The target was a phosphopantetheine-binding protein from Actinomycetes.

Target sequence: MTQPDNVDLSDAVQPYIAPRTEVEHLIADVWAEALGRDRIGVHDDFFDLGGQSLQVTRVINRIQLLTGLEVDLRAFFEAPTVAGLADHVLEQFAALPESEKNRAEA

Starting antibody Fv, numbered sequentially along each chain: VH: QVQLVESGPGLVQPSQSLSITCTVSGFSFDVGGVHWVRQSPGKGLEWLGVILLLGARYYNAAFISRLSITKDNSKSQVFFKMNSLQPNDTAVYYCDRKRYLTTPFDYWGQGTLVTVSA VL: DVLMTQSPLSLPVSLGDQASISCRSSQTLLDDFGISYLEWYLQKPGQSPKLLIYKVSNRFYGVPDRFSGSGSGTDFTLKISRVEAEDLGVYYCFQGLGRSYTFGGGTKLEIK

In silico complex, binder last:
């Protein structure tokens, strides 16, 4: 979408940092769909982007589906960024017993 | 450019196991989002299962008792094994890629025909 | 499981005709984000299926604009505004709600 000519682009915004890992890409895509945005920077705060508490559960449920891992609601609120949530997902994966790292479900 | 290539046996005897290897190229890191789909004249296209980036596997409930999907990230390979084949399992077997469960199948292998003797 | 029913099973056309293919699901495909993961694939003779449309109406890269998808809930349509020879083949719809994935039975687009 083309911005109007009178928009002041000198206003400070959160620097956009693109997803750097596949887990960050996955989470950013979920947030983009949930928030109706074209892109999400990995350090953008979910609530600063207009995210609401009701949406948090939906986002977590989707990430759990897409990764097959449990994601703690408290971890989301402690670091409500794509990068923070990606770190949590990788911590949950690392904490699995070796026998659980290739989980299967119907 | 992502490519997927299936390698399988062609002909299988009844009650035997089927093993197919999907070799993925165009990735520089862990293989993820590789699905298996088969196509037969009687049943059309059937989704069989998936192995995700972090190793979780989801299977079609009708196949879960005889299906195993595994992978080797270092070789960029995904392995499909199905036990107890019967003649109605004759089909073209595809591996294909959804980057995530919510994205479309953007890359399909050429498929490998598996015939189970009558 | 979500049943996907396509109609017609065979659609004979002349080149240049408009074609319309229907796909109906046994339950709503709308997920909790308000998104329907309804896709359309074309399989030409001797080839693997190829993606045409995802999320109901989005054309995949390289798909001509004569293809359009529409619909909501349980009823979805693929339209081809002017059929060309390269469009002949079997069209499949697909639903990806959660992880219960199913394809439609196919619609063969063929010359009269």
């Amino acid at each position: 979408m083309t911005q109007p000519d009178n928009v002041d682009l000198s206003d400070a915004v959160q620097p956009y940092i693109a997803p750097r890992t596949e887990v960050e890409h996955l989470i950013a895509d979920v947030w983009a769909e949930a928030l109706g945005r074209d892109r999400i920077g990995v350090h953008d705060d979910f609530f600063d982007l207009g995210g609401q508490s009701l949406q948090v559960t939906r986002v977590i449920n989707r990430i759990q589906l897409l990764t097959g891992l449990e994601v703690d609601l408290r971890a989301f609120f402690e670091a409500p960024t794509v990068a923070g949530l990606a770190d949590h997902v990788l911590e949950q994966f690392a904490a699995l017993p070796e026998s659980e790292k290739n989980r299967a479900e119907a | 450019q992502v490519q997927l290539v299936e390698s399988g046996p062609g002909l299988v005897q009844p009650s035997q196991s089927l093993s197919i290897t999907c070799t993925v190229s165009g990735f520089s890191f862990d293989v993820g989002g590789v699905h298996w789909v088969r196509q037969s004249p009687g049943k059309g296209l059937e989704w069989l299962g998936v192995i995700l980036l972090l190793g979780a596997r989801y299977y079609n409930a009708a196949f879960i008792s005889r299906l195993s999907i595994t992978k080797d990230n270092s070789k960029s390979q995904v392995f499909f094994k199905m036990n107890s084949l019967q003649p109605n399992d004759t089909a073209v077997y595809y591996c294909d890629r959804k980057r995530y469960l919510t994205t479309p199948f953007d890359y399909w292998g050429q498929g490998t025909l598996v015939t189970v003797s009558a | 499981d979500v049943l996907m029913t396509q109609s017609p099973l065979s659609l004979p056309v002349s080149l240049g005709d408009q074609a319309s293919i229907s796909c109906r699901s046994s339950q709503t495909l709308l997920d909790d984000f308000g998104i329907s993961y309804l896709e359309w694939y074309l399989q030409k003779p001797g080839q693997s299926p190829k993606l045409l449309i995802y999320k109901v109406s989005n054309r995949f890269y390289g798909v001509p604009d004569r293809f359009s998808g529409s619909g909501s809930g349980t009823d979805f349509t693929l339209k081809i505004s002017r059929v060309e020879a390269e469009d002949l083949g079997v069209y499949y719809c697909f639903q990806g709600l959660g992880r219960s994935y199913t394809f439609g039975g196919g619609t063969k687009l063929e010359i009269k």

All structures and effects on binding described here came from computation rather than experiment.

## Design 1: VH Y100M and VL F33Y

VH Tyr100 touched the target's His25, Leu26 and Asp29 and hydrogen-bonded to the Leu26 backbone, while VL Phe33 lay against target Val30, Ala34, Arg58, Val59 and Arg62. With methionine and tyrosine in their respective places, predicted affinity was far lower. No reliable complex emerged. Either the lost hydrogen bond or a hydroxyl added to a partly nonpolar patch could have been responsible.

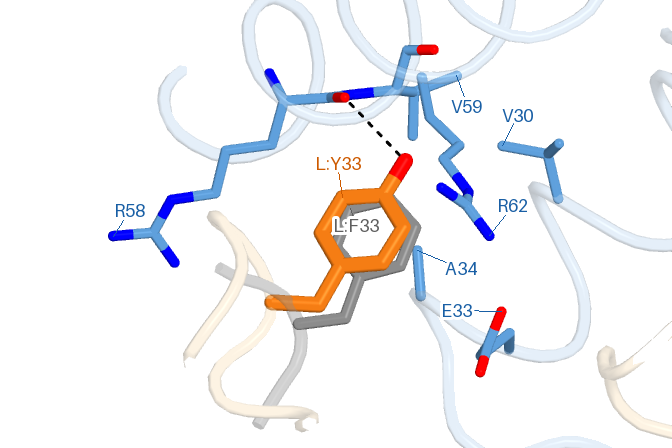
VL F33Y, with the old side chain gray, the new one orange, and target Val30, Glu33, Ala34, Arg58, Val59 and Arg62 blue. These views use one predicted model apiece and draw its polar contacts as dashes; the description keeps to bonds found in a majority of the models.

## Design 2: VH Y58F

VH Tyr58 hydrogen-bonded to the backbone of target Leu65 and rested against Glu105. The phenylalanine variant ranked far worse and could not be placed with confidence. Only a hydroxyl had been removed, suggesting that its hydrogen bond helped anchor CDR-H2.

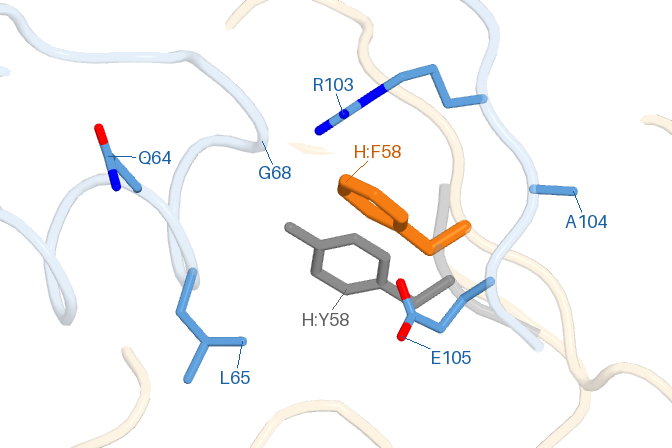
VH Y58F near target Gln64, Leu65 and Glu105.

## Design 3: VL S36F

VL Ser36, in CDR-L1, had no consistent contact with the target. Phenylalanine here was predicted to bind better, and this design became the parent sequence. The ring made no lasting contact either. Elsewhere, VH Tyr100 gained a hydrogen bond to target Asp29, while VH Phe29 and Arg57 stopped packing against target Glu22 and Arg103, respectively. The benefit may have been indirect, perhaps through loop shape.

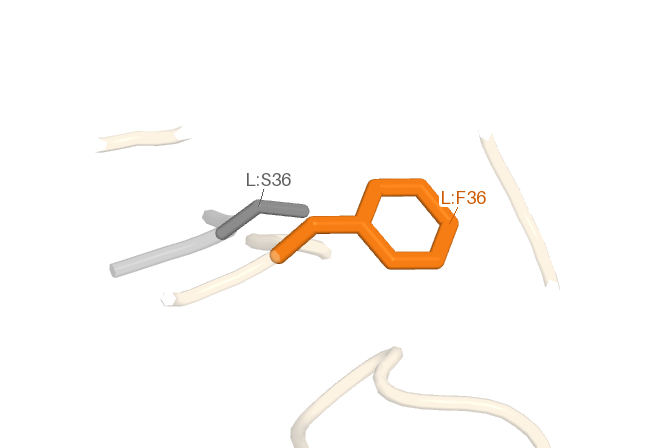
VL S36F, with no target residue close enough to show.

## Design 4: VL L97Y

VL Leu97, in CDR-L3, did not regularly touch the target. Substituting tyrosine left predicted affinity about the same, and the parent sequence was kept. Tyrosine also found no steady partner, which probably explained the indifference.

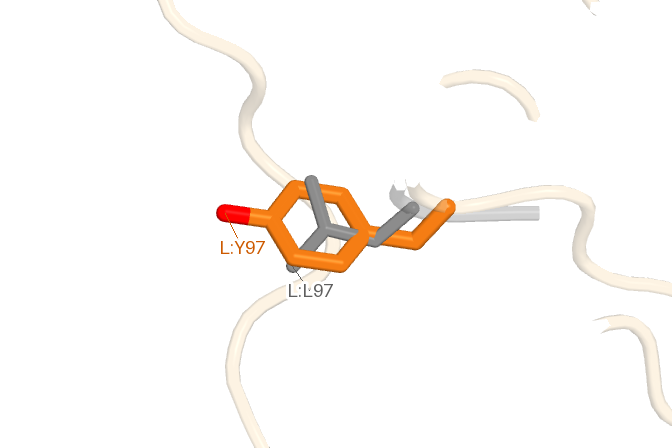
VL L97Y, with no target residue within drawing range.

## Design 5: VH L53F and G55V

In CDR-H2, VH Leu53 packed against target Glu22 in the starting complex, and VH Gly55 only grazed target Lys101 and Arg103. The predicted effect of the two substitutions was positive, and both joined VL S36F in the parent sequence.

The pose shifted. VH Phe53 met target Leu26 and Thr67, while VH Val55 nestled among target Gly68, Leu69, Phe93 and Leu96. Their backbones hydrogen-bonded to those of target Leu66 and Thr67, respectively. VH Leu52 and Leu54 gained packing nearby, and VH Arg57 let go of target Asn102 and Arg103. Burying nonpolar surface beside paired backbones plausibly drove the gain, though neither substitution was tested alone.

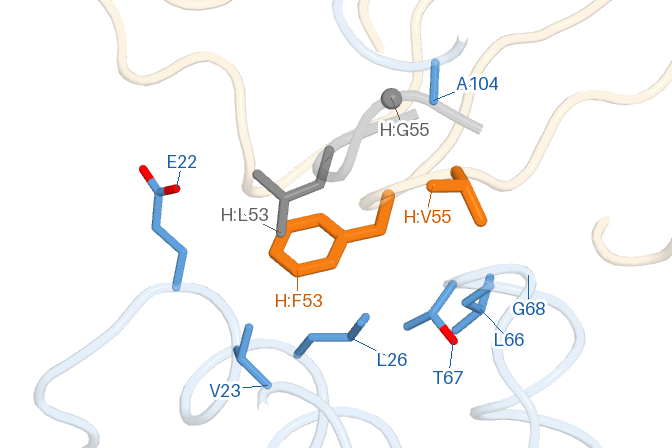
VH L53F and G55V near target Glu22, Leu26, Leu66, Thr67 and Gly68.

## Design 6: VH R57G

VH Arg57 now packed only against target Ala104. With glycine there, the design was predicted to bind far worse, and its pose was uncertain. One lost contact hardly explained so much, but glycine may also have loosened the CDR-H2 backbone.

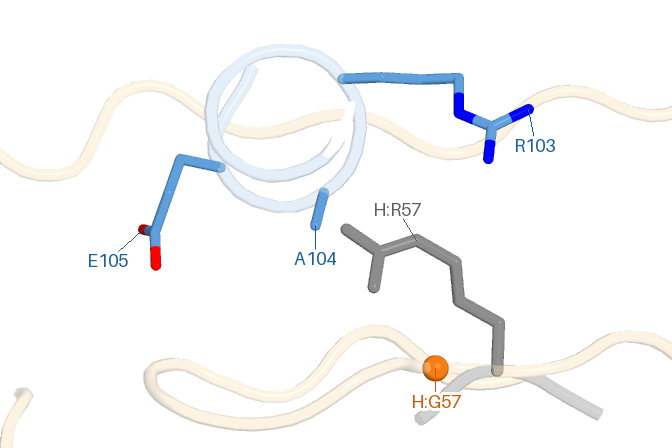
VH R57G laid onto the parent pose, beside target Arg103, Ala104 and Glu105.

## Design 7: VH D30R and V55G

VH Asp30 touched target Glu22 despite their like charges. VH Val55 paired with the backbone of target Thr67 and packed against Gly68, Leu69, Phe93 and Leu96. Together, the substitutions ranked far worse and gave no dependable pose. Arginine could in principle have relieved the repulsion, so losing valine's packing seemed the likelier cause, although the two effects were not separated.

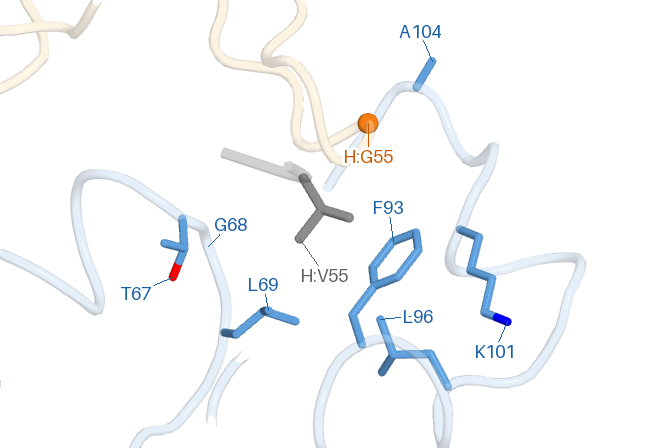
VH V55G near target Thr67, Gly68, Leu69, Phe93 and Leu96.

## Design 8: VL F33W and G98Y

VL Phe33 sat among target Val30, Glu33, Ala34, Arg58, Val59 and Arg62, whereas VL Gly98 just brushed target Leu65. Predicted affinity was much lower for this pair. Tryptophan lost touch with target Val30, Val59 and Arg62, and the new tyrosine made no stable contact. VH Thr102 also lost its hydrogen bond to target Asp29. The larger ring may have seated poorly, but the tyrosine could have contributed.

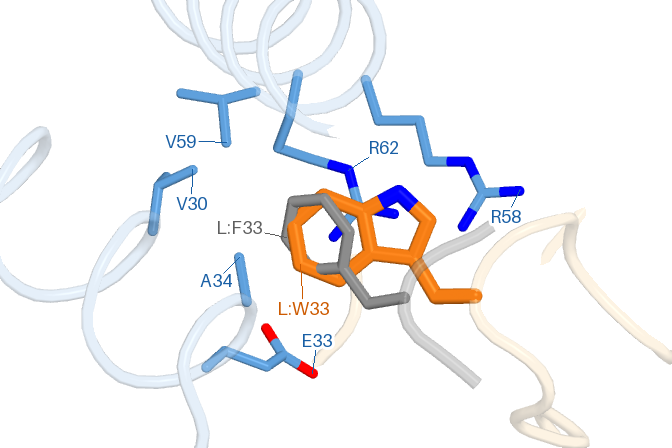
VL F33W among target Val30, Glu33, Ala34, Arg58, Val59 and Arg62.

## Design 9: VL D31E

VL Asp31 formed a salt bridge with target Arg62. Lengthening it to glutamate had a roughly neutral predicted effect, and the substitution was not retained. The bridge survived, although some VH contacts rearranged, including loss of the salt bridge from VH Arg99 to target Asp29. Charge apparently mattered more here than length.

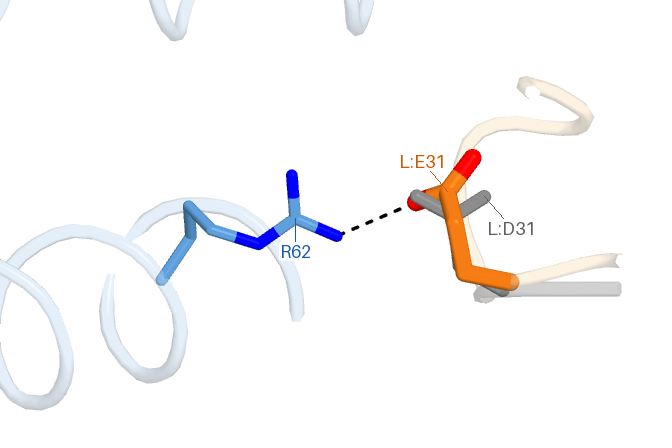
VL D31E beside target Arg62.

## Design 10: VH T102R

VH Thr102, in CDR-H3, hydrogen-bonded to target Asp29 and packed against it and Glu33. The arginine variant ranked about level with the parent sequence, which stayed in place. Arginine formed a salt bridge with target Asp29 but no longer touched Glu33, so it seemed to trade one useful interaction for another.

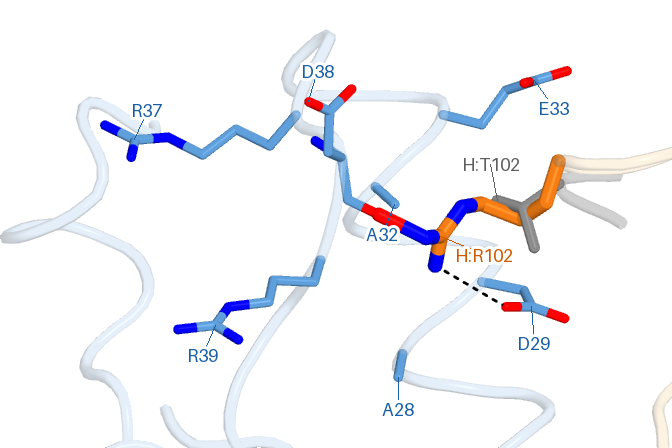
VH T102R near target Asp29, Ala32 and Glu33.

## Design 11: VH R99L and VL D32T

VH Arg99 made a salt bridge with target Asp29, while VL Asp32 made one with target Arg62 and leaned on Arg58. Replacing both had a strongly negative predicted effect. The complex could not be modelled reliably. Neutral side chains cannot sustain either bridge, a likely explanation, though each one's share remained unknown.

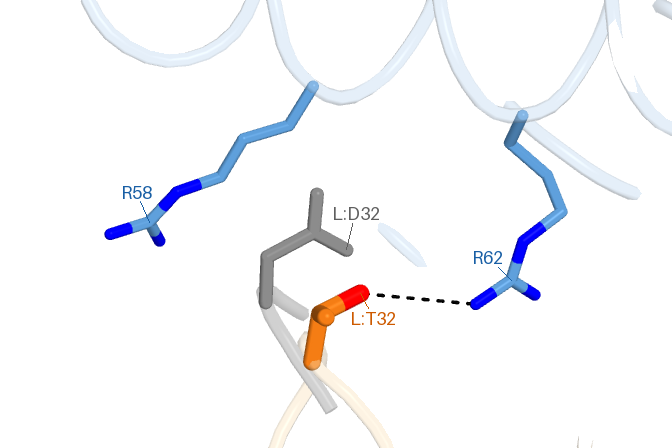
VL D32T near target Arg58 and Arg62.

## Design 12: VH A56N and VL F33L

VH Ala56 fitted against target Leu66 and Thr67, pairing with the latter's backbone, and VL Phe33 occupied its patch around target Val30 and Val59. This design was predicted to bind much worse and lacked a convincing pose. Asparagine may have crowded the paired backbones, or leucine may have covered the patch less well than a flat ring.

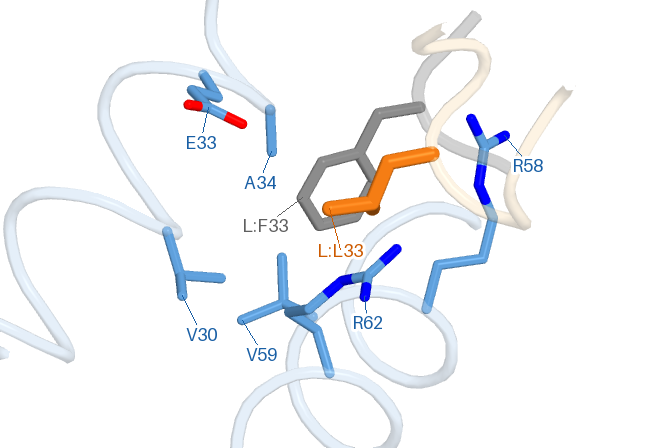
VL F33L with target Val30, Glu33, Ala34, Arg58, Val59 and Arg62.

## Design 13: VH Y58D and VL K55P

VH Tyr58 packed against target Leu65 and hydrogen-bonded to its backbone, and VL Lys55 formed a salt bridge with target Glu33. The double substitution ranked far worse, leaving the binding mode unresolved. Aspartate probably lacked tyrosine's reach, while proline removed a charge and may have distorted CDR-L2. Either could have sufficed.

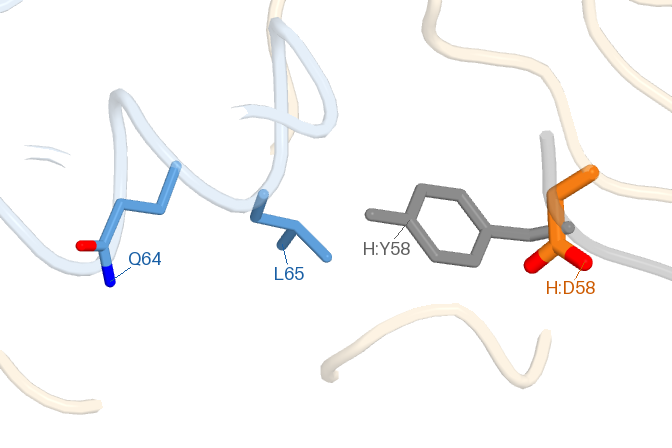
VH Y58D beside target Gln64 and Leu65.

## Design 14: VL F33D

VL Phe33 contacted both the nonpolar residues of its patch and the target's Arg58 and Arg62. With aspartate as the only substitution, predicted affinity was far lower. No trustworthy pose was found. The nearby arginines apparently could not compensate for losing the ring and placing a charge beside two valines.

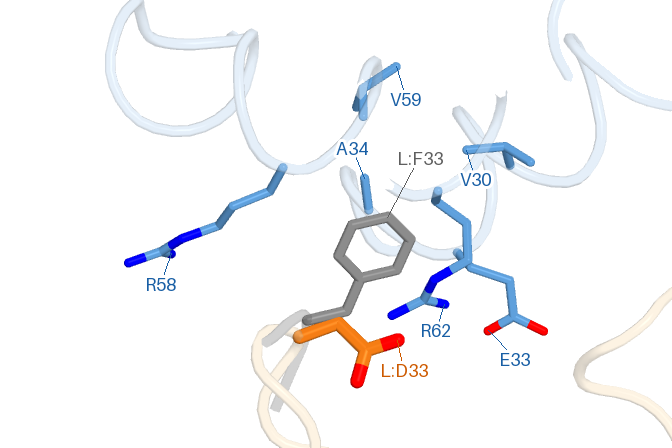
VL F33D laid onto the parent pose, among target Val30, Glu33, Ala34, Arg58, Val59 and Arg62.

## Design 15: VH T102H and VL I35T

VH Thr102 engaged target Asp29 and Glu33, and VL Ile35 also packed against that glutamate. The predicted effect was strongly negative. Histidine instead hydrogen-bonded to target Arg62, and the new threonine had no persistent contact. VH Phe53 lost its backbone bond to target Leu66 and its packing on Thr67. A weaker hold around target Asp29 and Glu33 may have unsettled the wider interface, through either substitution or both.

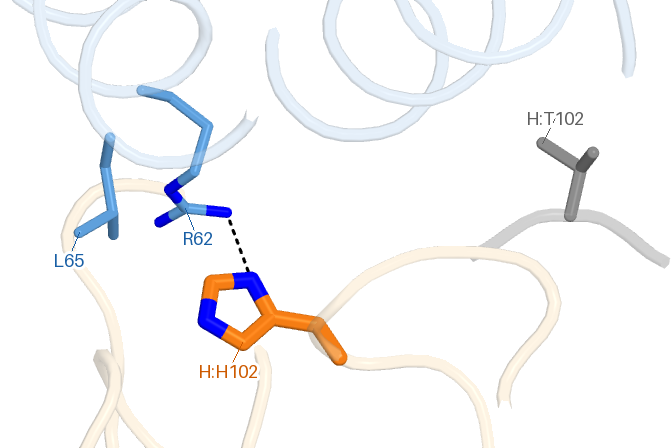
VH T102H near target Arg62 and Leu65, with the old binder laid onto the new pose.

## Design 16: VH L54D and Y58L

VH Leu54 lay against target Thr67, Leu69 and Phe93, while VH Tyr58 held target Leu65. The resulting design ranked much worse and could not be confidently positioned. Aspartate would bring charge to a hydrophobic surface, and leucine could not supply tyrosine's hydrogen bond, so both were plausible causes.

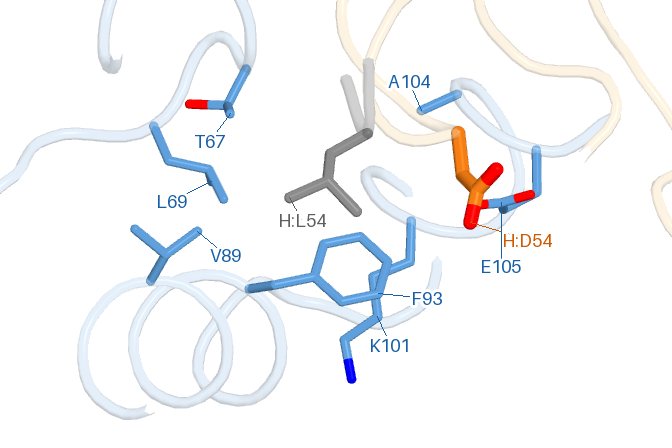
VH L54D laid onto the parent pose, near target Thr67, Leu69 and Phe93.

## Design 17: VL L97I

VL Leu97 still made no regular contact with the target. The isoleucine variant was predicted to bind about as well and was not adopted. Like tyrosine earlier, it stayed uninvolved, suggesting a tolerant position.

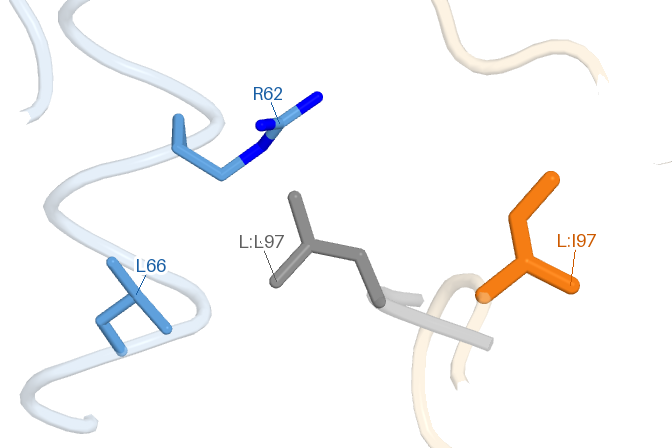
VL L97I, with target Arg62 and Leu66.

## The final design and what the target favored

Design 5, carrying VH L53F, VH G55V and VL S36F, was the best overall. It had a confidently modelled interface and ranked far better than the starting antibody.

Final sequence: VH: QVQLVESGPGLVQPSQSLSITCTVSGFSFDVGGVHWVRQSPGKGLEWLGVILFLVARYYNAAFISRLSITKDNSKSQVFFKMNSLQPNDTAVYYCDRKRYLTTPFDYWGQGTLVTVSA VL: DVLMTQSPLSLPVSLGDQASISCRSSQTLLDDFGIFYLEWYLQKPGQSPKLLIYKVSNRFYGVPDRFSGSGSGTDFTLKISRVEAEDLGVYYCFQGLGRSYTFGGGTKLEIK

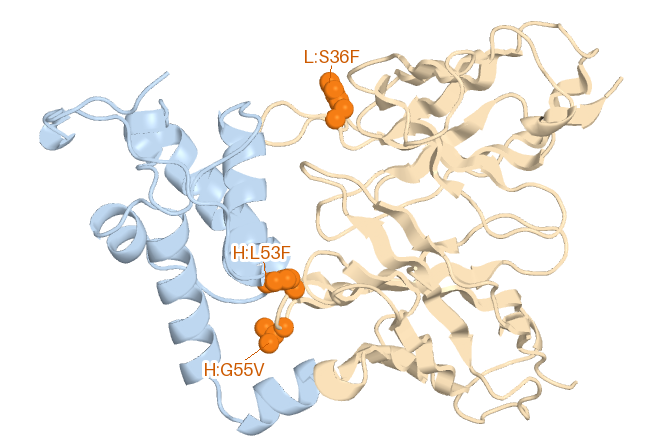
The final complex, with the target pale blue, the binder pale orange and the substituted side chains as orange spheres.

The predictions favored a hydrophobic CDR-H2, with VH Phe53, Leu54, Val55 and Ala56 covering the target's Leu26, Leu66 to Leu69, Phe93 and Leu96 and pairing with its backbone. They also favored tyrosine at VH 58, whose hydroxyl could reach the target Leu65 backbone, and phenylalanine at VL 33, against target Val30, Ala34 and Val59. VL Phe36 helped without a steady contact of its own.

Around these anchors, the modelled interface matched charges: acidic VL 31 and 32 faced target Arg62, basic VH 99 faced Asp29, and basic VL 55 faced Glu33. VH 102 accepted threonine or arginine as a partner for target Asp29, VL 31 accepted either acid, and VL 97 tolerated both replacements.

The clearest things to avoid, judging from single substitutions, were removing the VH Tyr58 hydroxyl, reducing VH Arg57 to glycine and putting aspartate at VL 33. Paired substitutions argued more tentatively against other VL 33 replacements, neutralizing the salt bridges, and making the nonpolar CDR-H2 residues smaller or more polar.